# Fitting an antibody to a helical antitoxin surface

How do you grip a mostly helical surface where greasy side chains sit among charged ones? A binder has to cover the hydrocarbon without stripping water from charges it cannot pair. Our target is the antitoxin Xre/MbcA/ParS-like toxin-binding domain-containing protein from Pseudomonadota, and our binder is an antibody Fv.

Here is the target: MTKKSELELRIDELQILAIETFGTKTMADAWLHKENFALGATPISMAESESSLEEVKKVLSAISYGGVV

And here is the starting design: VH: EVQLVQSGAEVKKPGASVKVSCKASGYTDEIHWDHWVRQAPGQGLEWIGGISAYRGITKYRQKFQGRVTMTADTSTSTVYMELSSLRSEDTAVYYCARHIIYDEDGNIHSGLTVWGQGTLVTVSS VL: DVQVTQSPSSLSASVGDRVTITCRSSQSLLGVLGTNSLSWYLHKPGKAPQLLIYEASNRASGVPDRFSGSGSGTDFTLTISSLQPEDFATYYCMQDFDLPWTFGQGTKVEIK

Predicted structure:
Amino acid sequence: MTKKSELELRIDELQILAIETFGTKTMADAWLHKENFALGATPISMAESESSLEEVKKVLSAISYGGVV
Amino acid sequence: EVQLVQSGAEVKKPGASVKVSCKASGYTDEIHWDHWVRQAPGQGLEWIGGISAYRGITKYRQKFQGRVTMTADTSTSTVYMELSSLRSEDTAVYYCARHIIYDEDGNIHSGLTVWGQGTLVTVSS
Amino acid sequence: DVQVTQSPSSLSASVGDRVTITCRSSQSLLGVLGTNSLSWYLHKPGKAPQLLIYEASNRASGVPDRFSGSGSGTDFTLTISSLQPEDFATYYCMQDFDLPWTFGQGTKVEIK
Repeated sequence: MTKKSELELRIDELQILAIETFGTKTMADAWLHKENFALGATPISMAESESSLEEVKKVLSAISYGGVV
Repeated sequence: EVQLVQSGAEVKKPGASVKVSCKASGYTDEIHWDHWVRQAPGQGLEWIGGISAYRGITKYRQKFQGRVTMTADTSTSTVYMELSSLRSEDTAVYYCARHIIYDEDGNIHSGLTVWGQGTLVTVSS
Repeated sequence: DVQVTQSPSSLSASVGDRVTITCRSSQSLLGVLGTNSLSWYLHKPGKAPQLLIYEASNRASGVPDRFSGSGSGTDFTLTISSLQPEDFATYYCMQDFDLPWTFGQGTKVEIK
């Protein structure tokens, strides 16, 4: 198995969390790659750092508990 | 390898409710959603909804909204589907099925990879 | 809702035959990452359905290589290169592109 970079690991974590949130891989992938008003960026681009990743996780958590973002 | 074992067959009268269980057994590190799919006699497969026990999220097909409730007991690795206000057209075999999101090899998957054996629910007067 | 339609509804075949089943979607199932959200299942009476193919062309673990999936966008095909006695069953495609998930009406493969 090829060793994943830190960026690749953050991308996987975000994709897994999005799939858990939306219920389908397709909906998760679409959400991750679409410009998000609350974030000011595409969610997937925010995997570039730990701090920006945490912002996306907060948005996904809000969606999980009945928030709309 | 995970296995899904469902509760036994049920016979119900119109207007009653039924609660079907689906227990996961075997070793698993997989992150997943559990789904319910039914097949009425002579018909195809129909998706009802799904639950993420870890996240506490449910998704229901609109035609079942208001009649279906999916719950989980994480201490027993069991998910439940309760269908209320039963009608004769609810007679079907009900399957639980698992979407394993991230497997032990690090791959993200789609598809319903593991299925329970099915539970026949008969609604008759 | 996304609809998927299978063809044919049934067919008769002999052991050793090549079998082709098609699934057509009312909209493209091609996702932003270039994968198609279509899966194929085998279902025998009294048994649980079994995943054969996910993401249009990937064989699930333990599925024999005589099963193959192809297609993209709206048109998809399941092929059984050499039908075996255990392959007589009903086959379903399912889209998992958008909720609610929907199945085709099924294709019954019967012994000739």

Every structure and binding outcome here is computed, and none is measured. Binder residues carry HC or LC, for heavy or light chain, and unprefixed residues are the target's. Numbering runs sequentially along each chain. Each round modifies the best variant so far, the working design.

## Round 1: LC Glu55Gln + LC Phe97His

We begin with LC Glu55, which grazes Lys25, and LC Phe97, which rests on Thr26. The complex bearing both substitutions is predicted to be far looser than the starting one. No reliable pose emerges, so contacts cannot tell us why, and we keep the start.

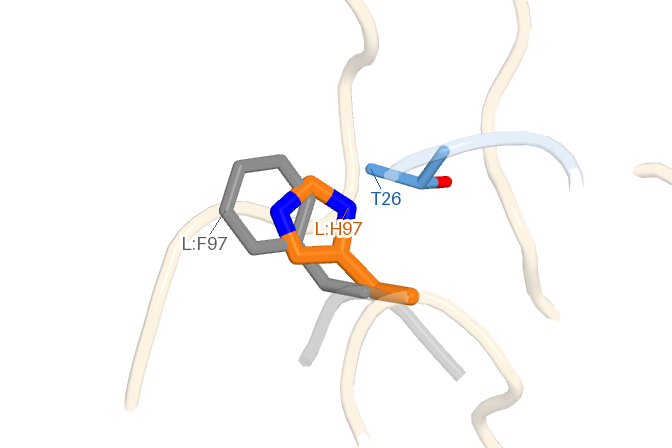
LC Phe97His beside Thr26, with the old side chain gray, the new one orange and the target blue. These views use one predicted model apiece and draw its polar contacts as dashes; the description keeps to bonds found in a majority of the models.

## Round 2: LC Leu33Lys + LC Glu55Asp

LC Leu33 lies against Asp29 and His33, while LC Glu55 just reaches Lys25. With this pair, predicted binding stays put. LC Asp55 forms a salt bridge with Lys25, but LC Lys33 keeps only Asp29, and some packing elsewhere is lost. Gains and losses may cancel, and we adopt neither substitution.

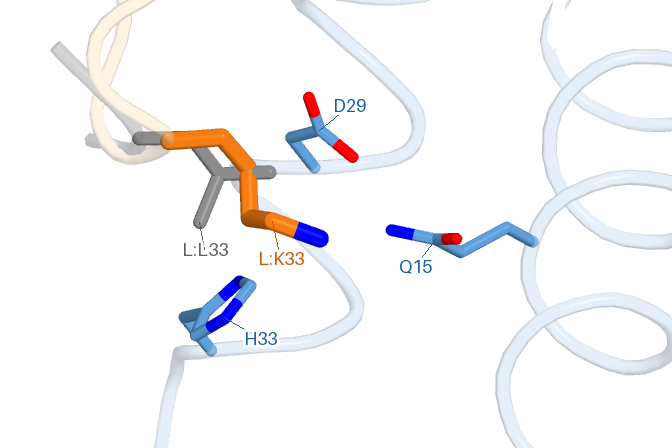
LC Leu33Lys with Gln15, Asp29 and His33.

## Round 3: HC Ile108Asp + LC Thr35Ile

HC Ile108 nestles against Gln15, Ile16 and Lys25, and LC Thr35 brushes Lys25. Relative to the working design, these substitutions make the modelled interaction much weaker, so we drop them. The pose is uncertain, though putting a charge where hydrocarbon packs could be costly.

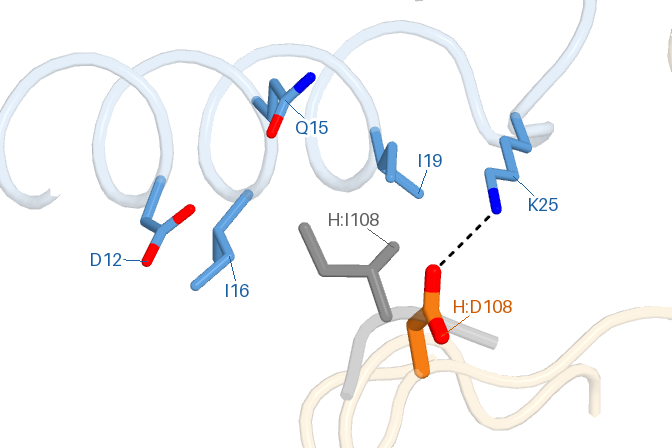
HC Ile108Asp with Asp12, Gln15, Ile16, Ile19 and Lys25.

## Round 4: HC Tyr54Phe + LC Ser37Ala

Now two hydroxyls go. HC Tyr54 leans on Glu20, and LC Ser37 hydrogen-bonds to Thr26. The pair is expected to leave the binder holding far more tightly, and this becomes the working design. Both new side chains hardly touch their partners, but HC Arg55 gains hydrogen bonds to Tyr65. Perhaps the loop settles differently; we cannot credit either substitution alone.

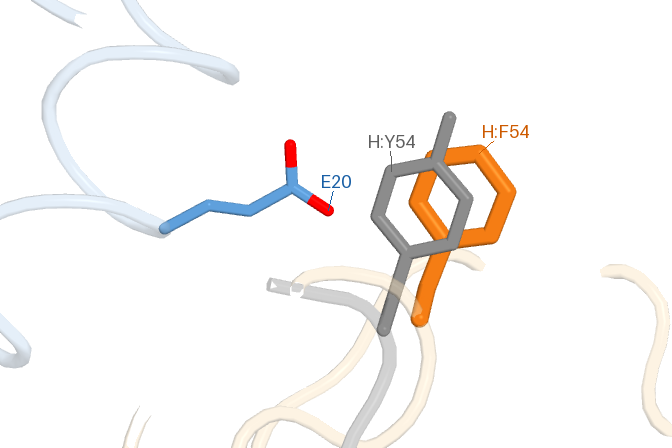
HC Tyr54Phe beside Glu20.

## Round 5: LC Trp101Leu

LC Trp101 sits against Thr24. The complex with leucine here is predicted to be tighter, and we carry it forward. Leucine only skims Thr24, but the LC Phe97 backbone now hydrogen-bonds to that residue, LC Asp98 meets Met27, and HC Tyr102 hydrogen-bonds to Asp12. Removing bulk plausibly lets the neighbouring loop residues approach.

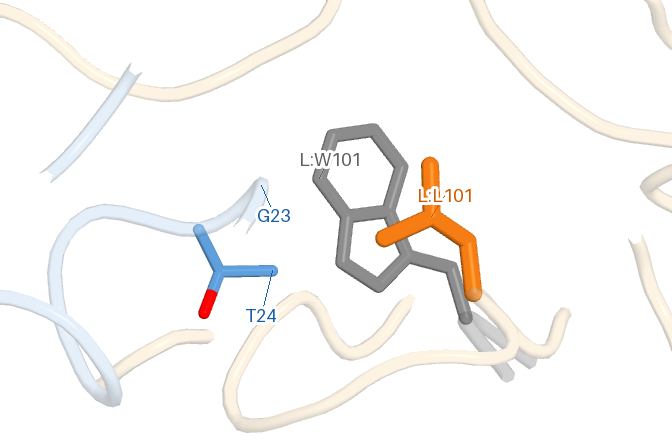
LC Trp101Leu with Gly23 and Thr24.

## Round 6: LC Val32Tyr + LC Phe97Trp

LC Val32 touches Asp29, Ala30 and His33. LC Phe97 covers Thr26 and Met27, with its backbone bonded to Thr24. Here computed binding goes down sharply, and the working design stands. LC Trp97 preserves its contacts, whereas LC Tyr32 retains only His33. That suggests crowding at LC position 32, without isolating it.

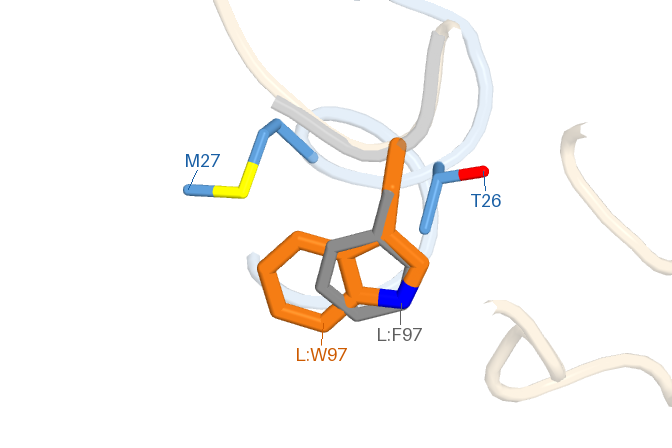
LC Phe97Trp with Thr26 and Met27.

## Round 7: HC Trp33His + LC Leu33Arg

HC Trp33 hydrogen-bonds to the Ile19 backbone and lies over Glu20 and Gly23; LC Leu33 contacts Asp29 and His33. Compared with the working design, the predicted interaction is far weaker, so we discard the pair. LC Arg33 keeps both partners, but HC His33 loses the hydrogen bond and Gly23. The smaller ring probably cannot match the indole's reach.

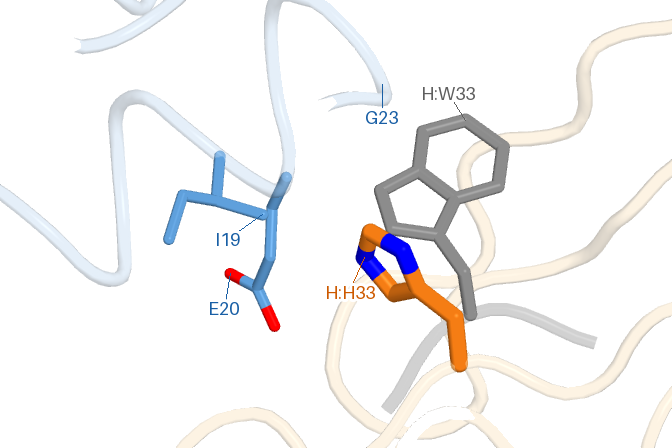
HC Trp33His with Ile19, Glu20 and Gly23.

## Round 8: HC Ile108Arg

HC Ile108 currently contacts Gln15 and Lys25. Arginine is expected to leave the binder holding much less tightly, so isoleucine stays. The new side chain keeps only Gln15, and hydrogen bonds from the binder's backbone to Lys4 and Tyr65 disappear. A long, positive side chain near Lys25 may disturb the wider fit.

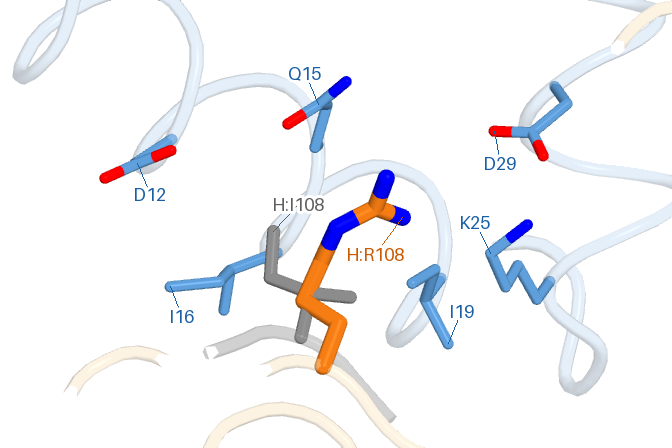
HC Ile108Arg with Asp12, Gln15, Ile16, Ile19, Lys25 and Asp29.

## Round 9: HC Phe54Arg + HC His109Arg

HC Phe54 has no consistent partner by now, and HC His109 grazes Lys25. The complex bearing both arginines is predicted to be tighter, and both join the working design. HC Arg54 forms a salt bridge with Glu20, neighbouring HC Arg55 engages Leu17, and HC Arg109 remains peripheral. Charge pairing is the likeliest explanation, although the substitutions arrive together.

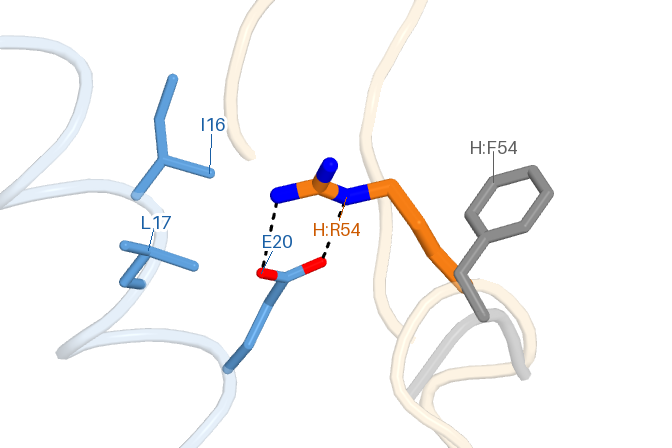
HC Phe54Arg with Ile16, Leu17 and Glu20.

## Round 10: HC Tyr102Trp + LC Leu99His

HC Tyr102 rests on Asp12 and Ile16, and LC Leu99 on Thr24. For this pair, modelled binding goes down, and we keep neither. HC Trp102 loses Asp12, while LC His99 adds Gly23. Elsewhere, HC Ile57 releases Tyr65 and HC Lys59 releases the Thr21 backbone, so the cost may come from a shifted fit.

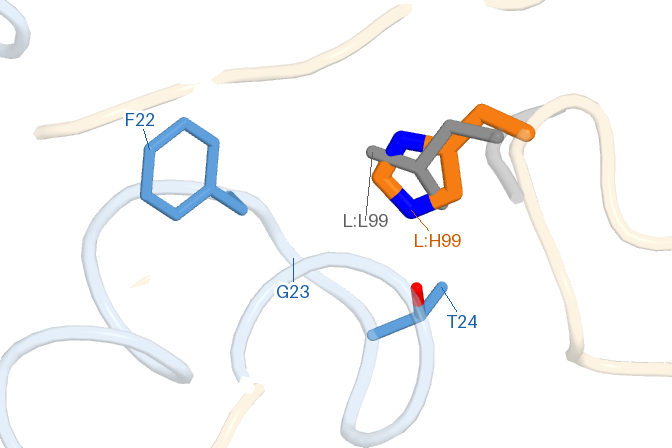
LC Leu99His with Phe22, Gly23 and Thr24.

## Round 11: HC Ile57Val + HC Tyr102Asn

HC Ile57 lies against Ser64 and Tyr65, and HC Tyr102 against Asp12 and Ile16. Shrinking both makes the predicted interaction neither stronger nor weaker, so the working design stands. HC Val57 makes only glancing contacts, and HC Asn102 retains Ile16. New hydrogen bonds, from HC Ser52 to Glu20 and HC Arg55 to Thr21, may offset the losses.

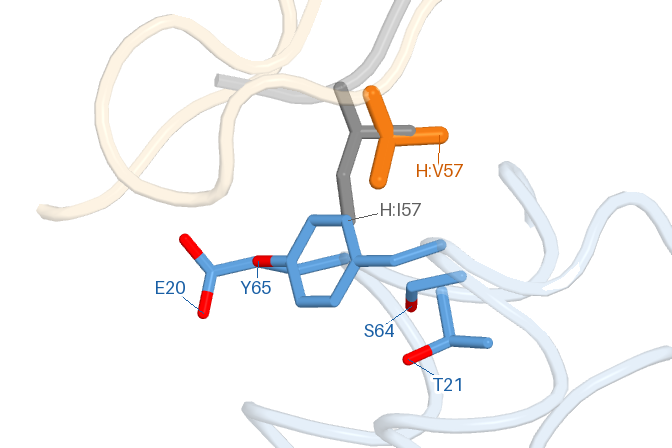
HC Ile57Val with Glu20, Thr21, Ser64 and Tyr65.

## Round 12: HC Arg54Gly + HC Tyr102Ala

Recall that HC Arg54 pairs with Glu20, while HC Tyr102 covers Asp12 and Ile16. Cutting both back is expected to leave the binder holding less tightly, and we set this variant aside. The salt bridge vanishes, and HC Ala102 finds no stable contact. Either loss could account for the decline.

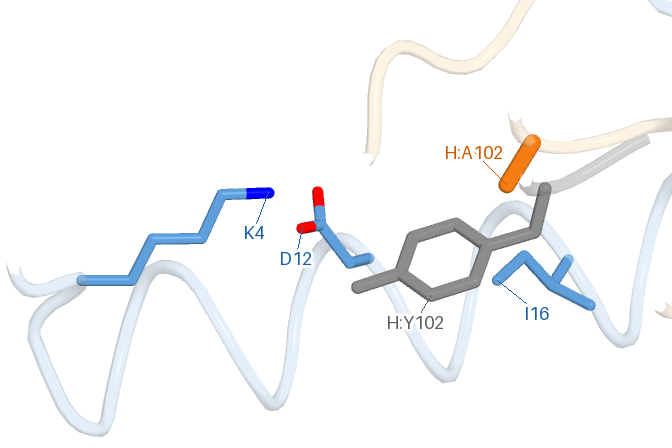
HC Tyr102Ala with Lys4, Asp12 and Ile16.

## Round 13: LC Phe97Tyr

LC Phe97 contacts Thr26 and Met27, and its backbone bonds to Thr24. The complex with tyrosine is predicted to be about as tight as before, so phenylalanine stays. Those contacts persist, joined by a backbone hydrogen bond to Thr26. Apparently either ring can do this job.

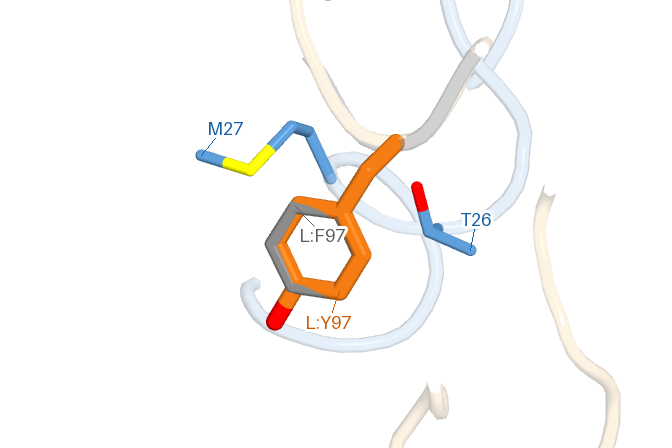
LC Phe97Tyr with Thr26 and Met27.

## Round 14: HC Ile101Phe + LC Val32Phe

HC Ile101 meets Ile16 and Ile19, and LC Val32 fits against Asp29, Ala30 and His33. With two phenylalanines, computed binding falls steeply, and we keep neither. HC Phe101 trades Ile16 for Glu20, while LC Phe32 holds only His33, just as tyrosine does in round 6. Both sites may be too confined for a ring.

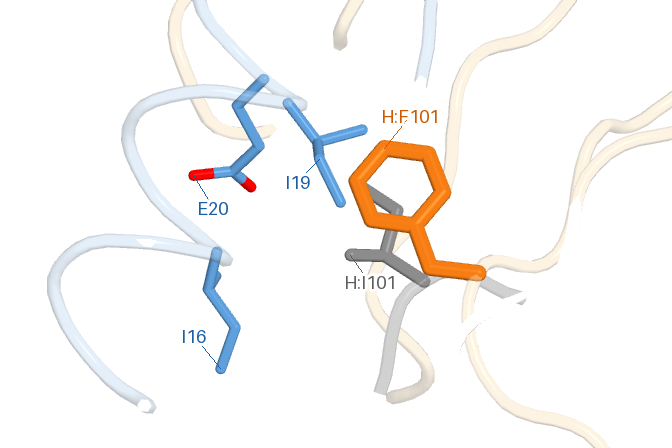
HC Ile101Phe with Ile16, Ile19 and Glu20.

## Round 15: LC Gly31Ser

LC Gly31 scarcely reaches Thr26. Relative to the working design, serine makes the modelled interaction neither stronger nor weaker, and glycine stays. Serine does settle against Thr26, but so small a contact presumably adds little.

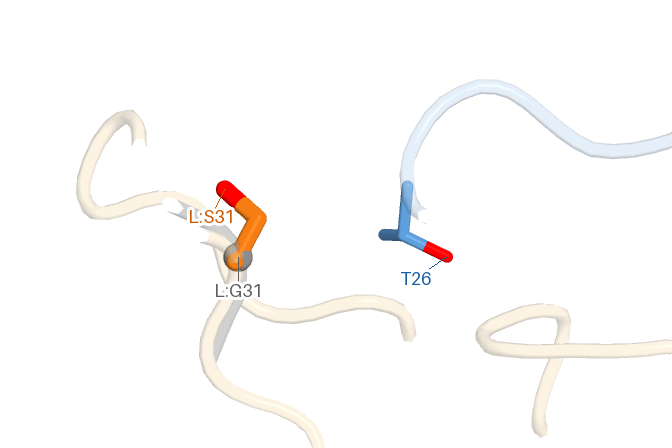
LC Gly31Ser beside Thr26.

## What this target wants

The best design is the one from round 9, predicted to bind far more tightly than the start. It carries HC Tyr54Arg + HC His109Arg + LC Ser37Ala + LC Trp101Leu, and its interface is modelled with confidence.

Here is its sequence: VH: EVQLVQSGAEVKKPGASVKVSCKASGYTDEIHWDHWVRQAPGQGLEWIGGISARRGITKYRQKFQGRVTMTADTSTSTVYMELSSLRSEDTAVYYCARHIIYDEDGNIRSGLTVWGQGTLVTVSS VL: DVQVTQSPSSLSASVGDRVTITCRSSQSLLGVLGTNALSWYLHKPGKAPQLLIYEASNRASGVPDRFSGSGSGTDFTLTISSLQPEDFATYYCMQDFDLPLTFGQGTKVEIK

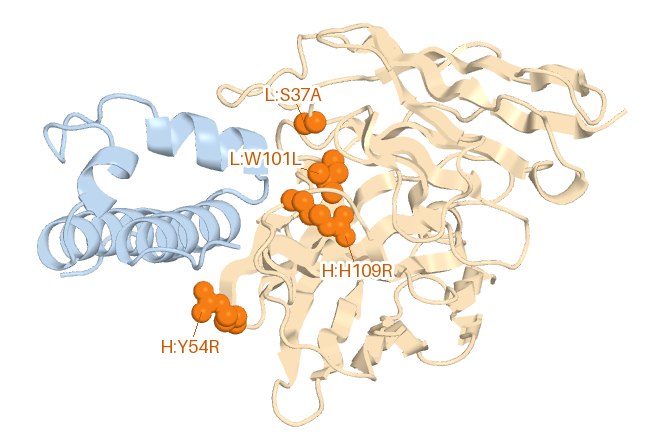
The whole final complex, with the target pale blue, the binder pale orange and side chains that differ from the start as orange spheres.

So what do the predictions favor? Around Glu20, they favor positive charge from HC Arg54 and HC Arg55, the latter also reaching Leu17, Ser64 and Tyr65. Along the stretch from Gln15 to Ile19, they favor branched hydrocarbon at HC Ile101 and HC Ile108, with HC Trp33 bonded to the target backbone. On the light chain, they favor compact LC Val32 against Ala30, phenylalanine or tyrosine at LC position 97 over Thr26 and Met27, and leucine over tryptophan at LC position 101.

They argue against charge at HC position 108, aromatic rings at LC position 32 and HC position 101, and histidine in place of HC Trp33. Of those warnings, only arginine at HC position 108 is tested alone, so treat the others as inferences from paired substitutions.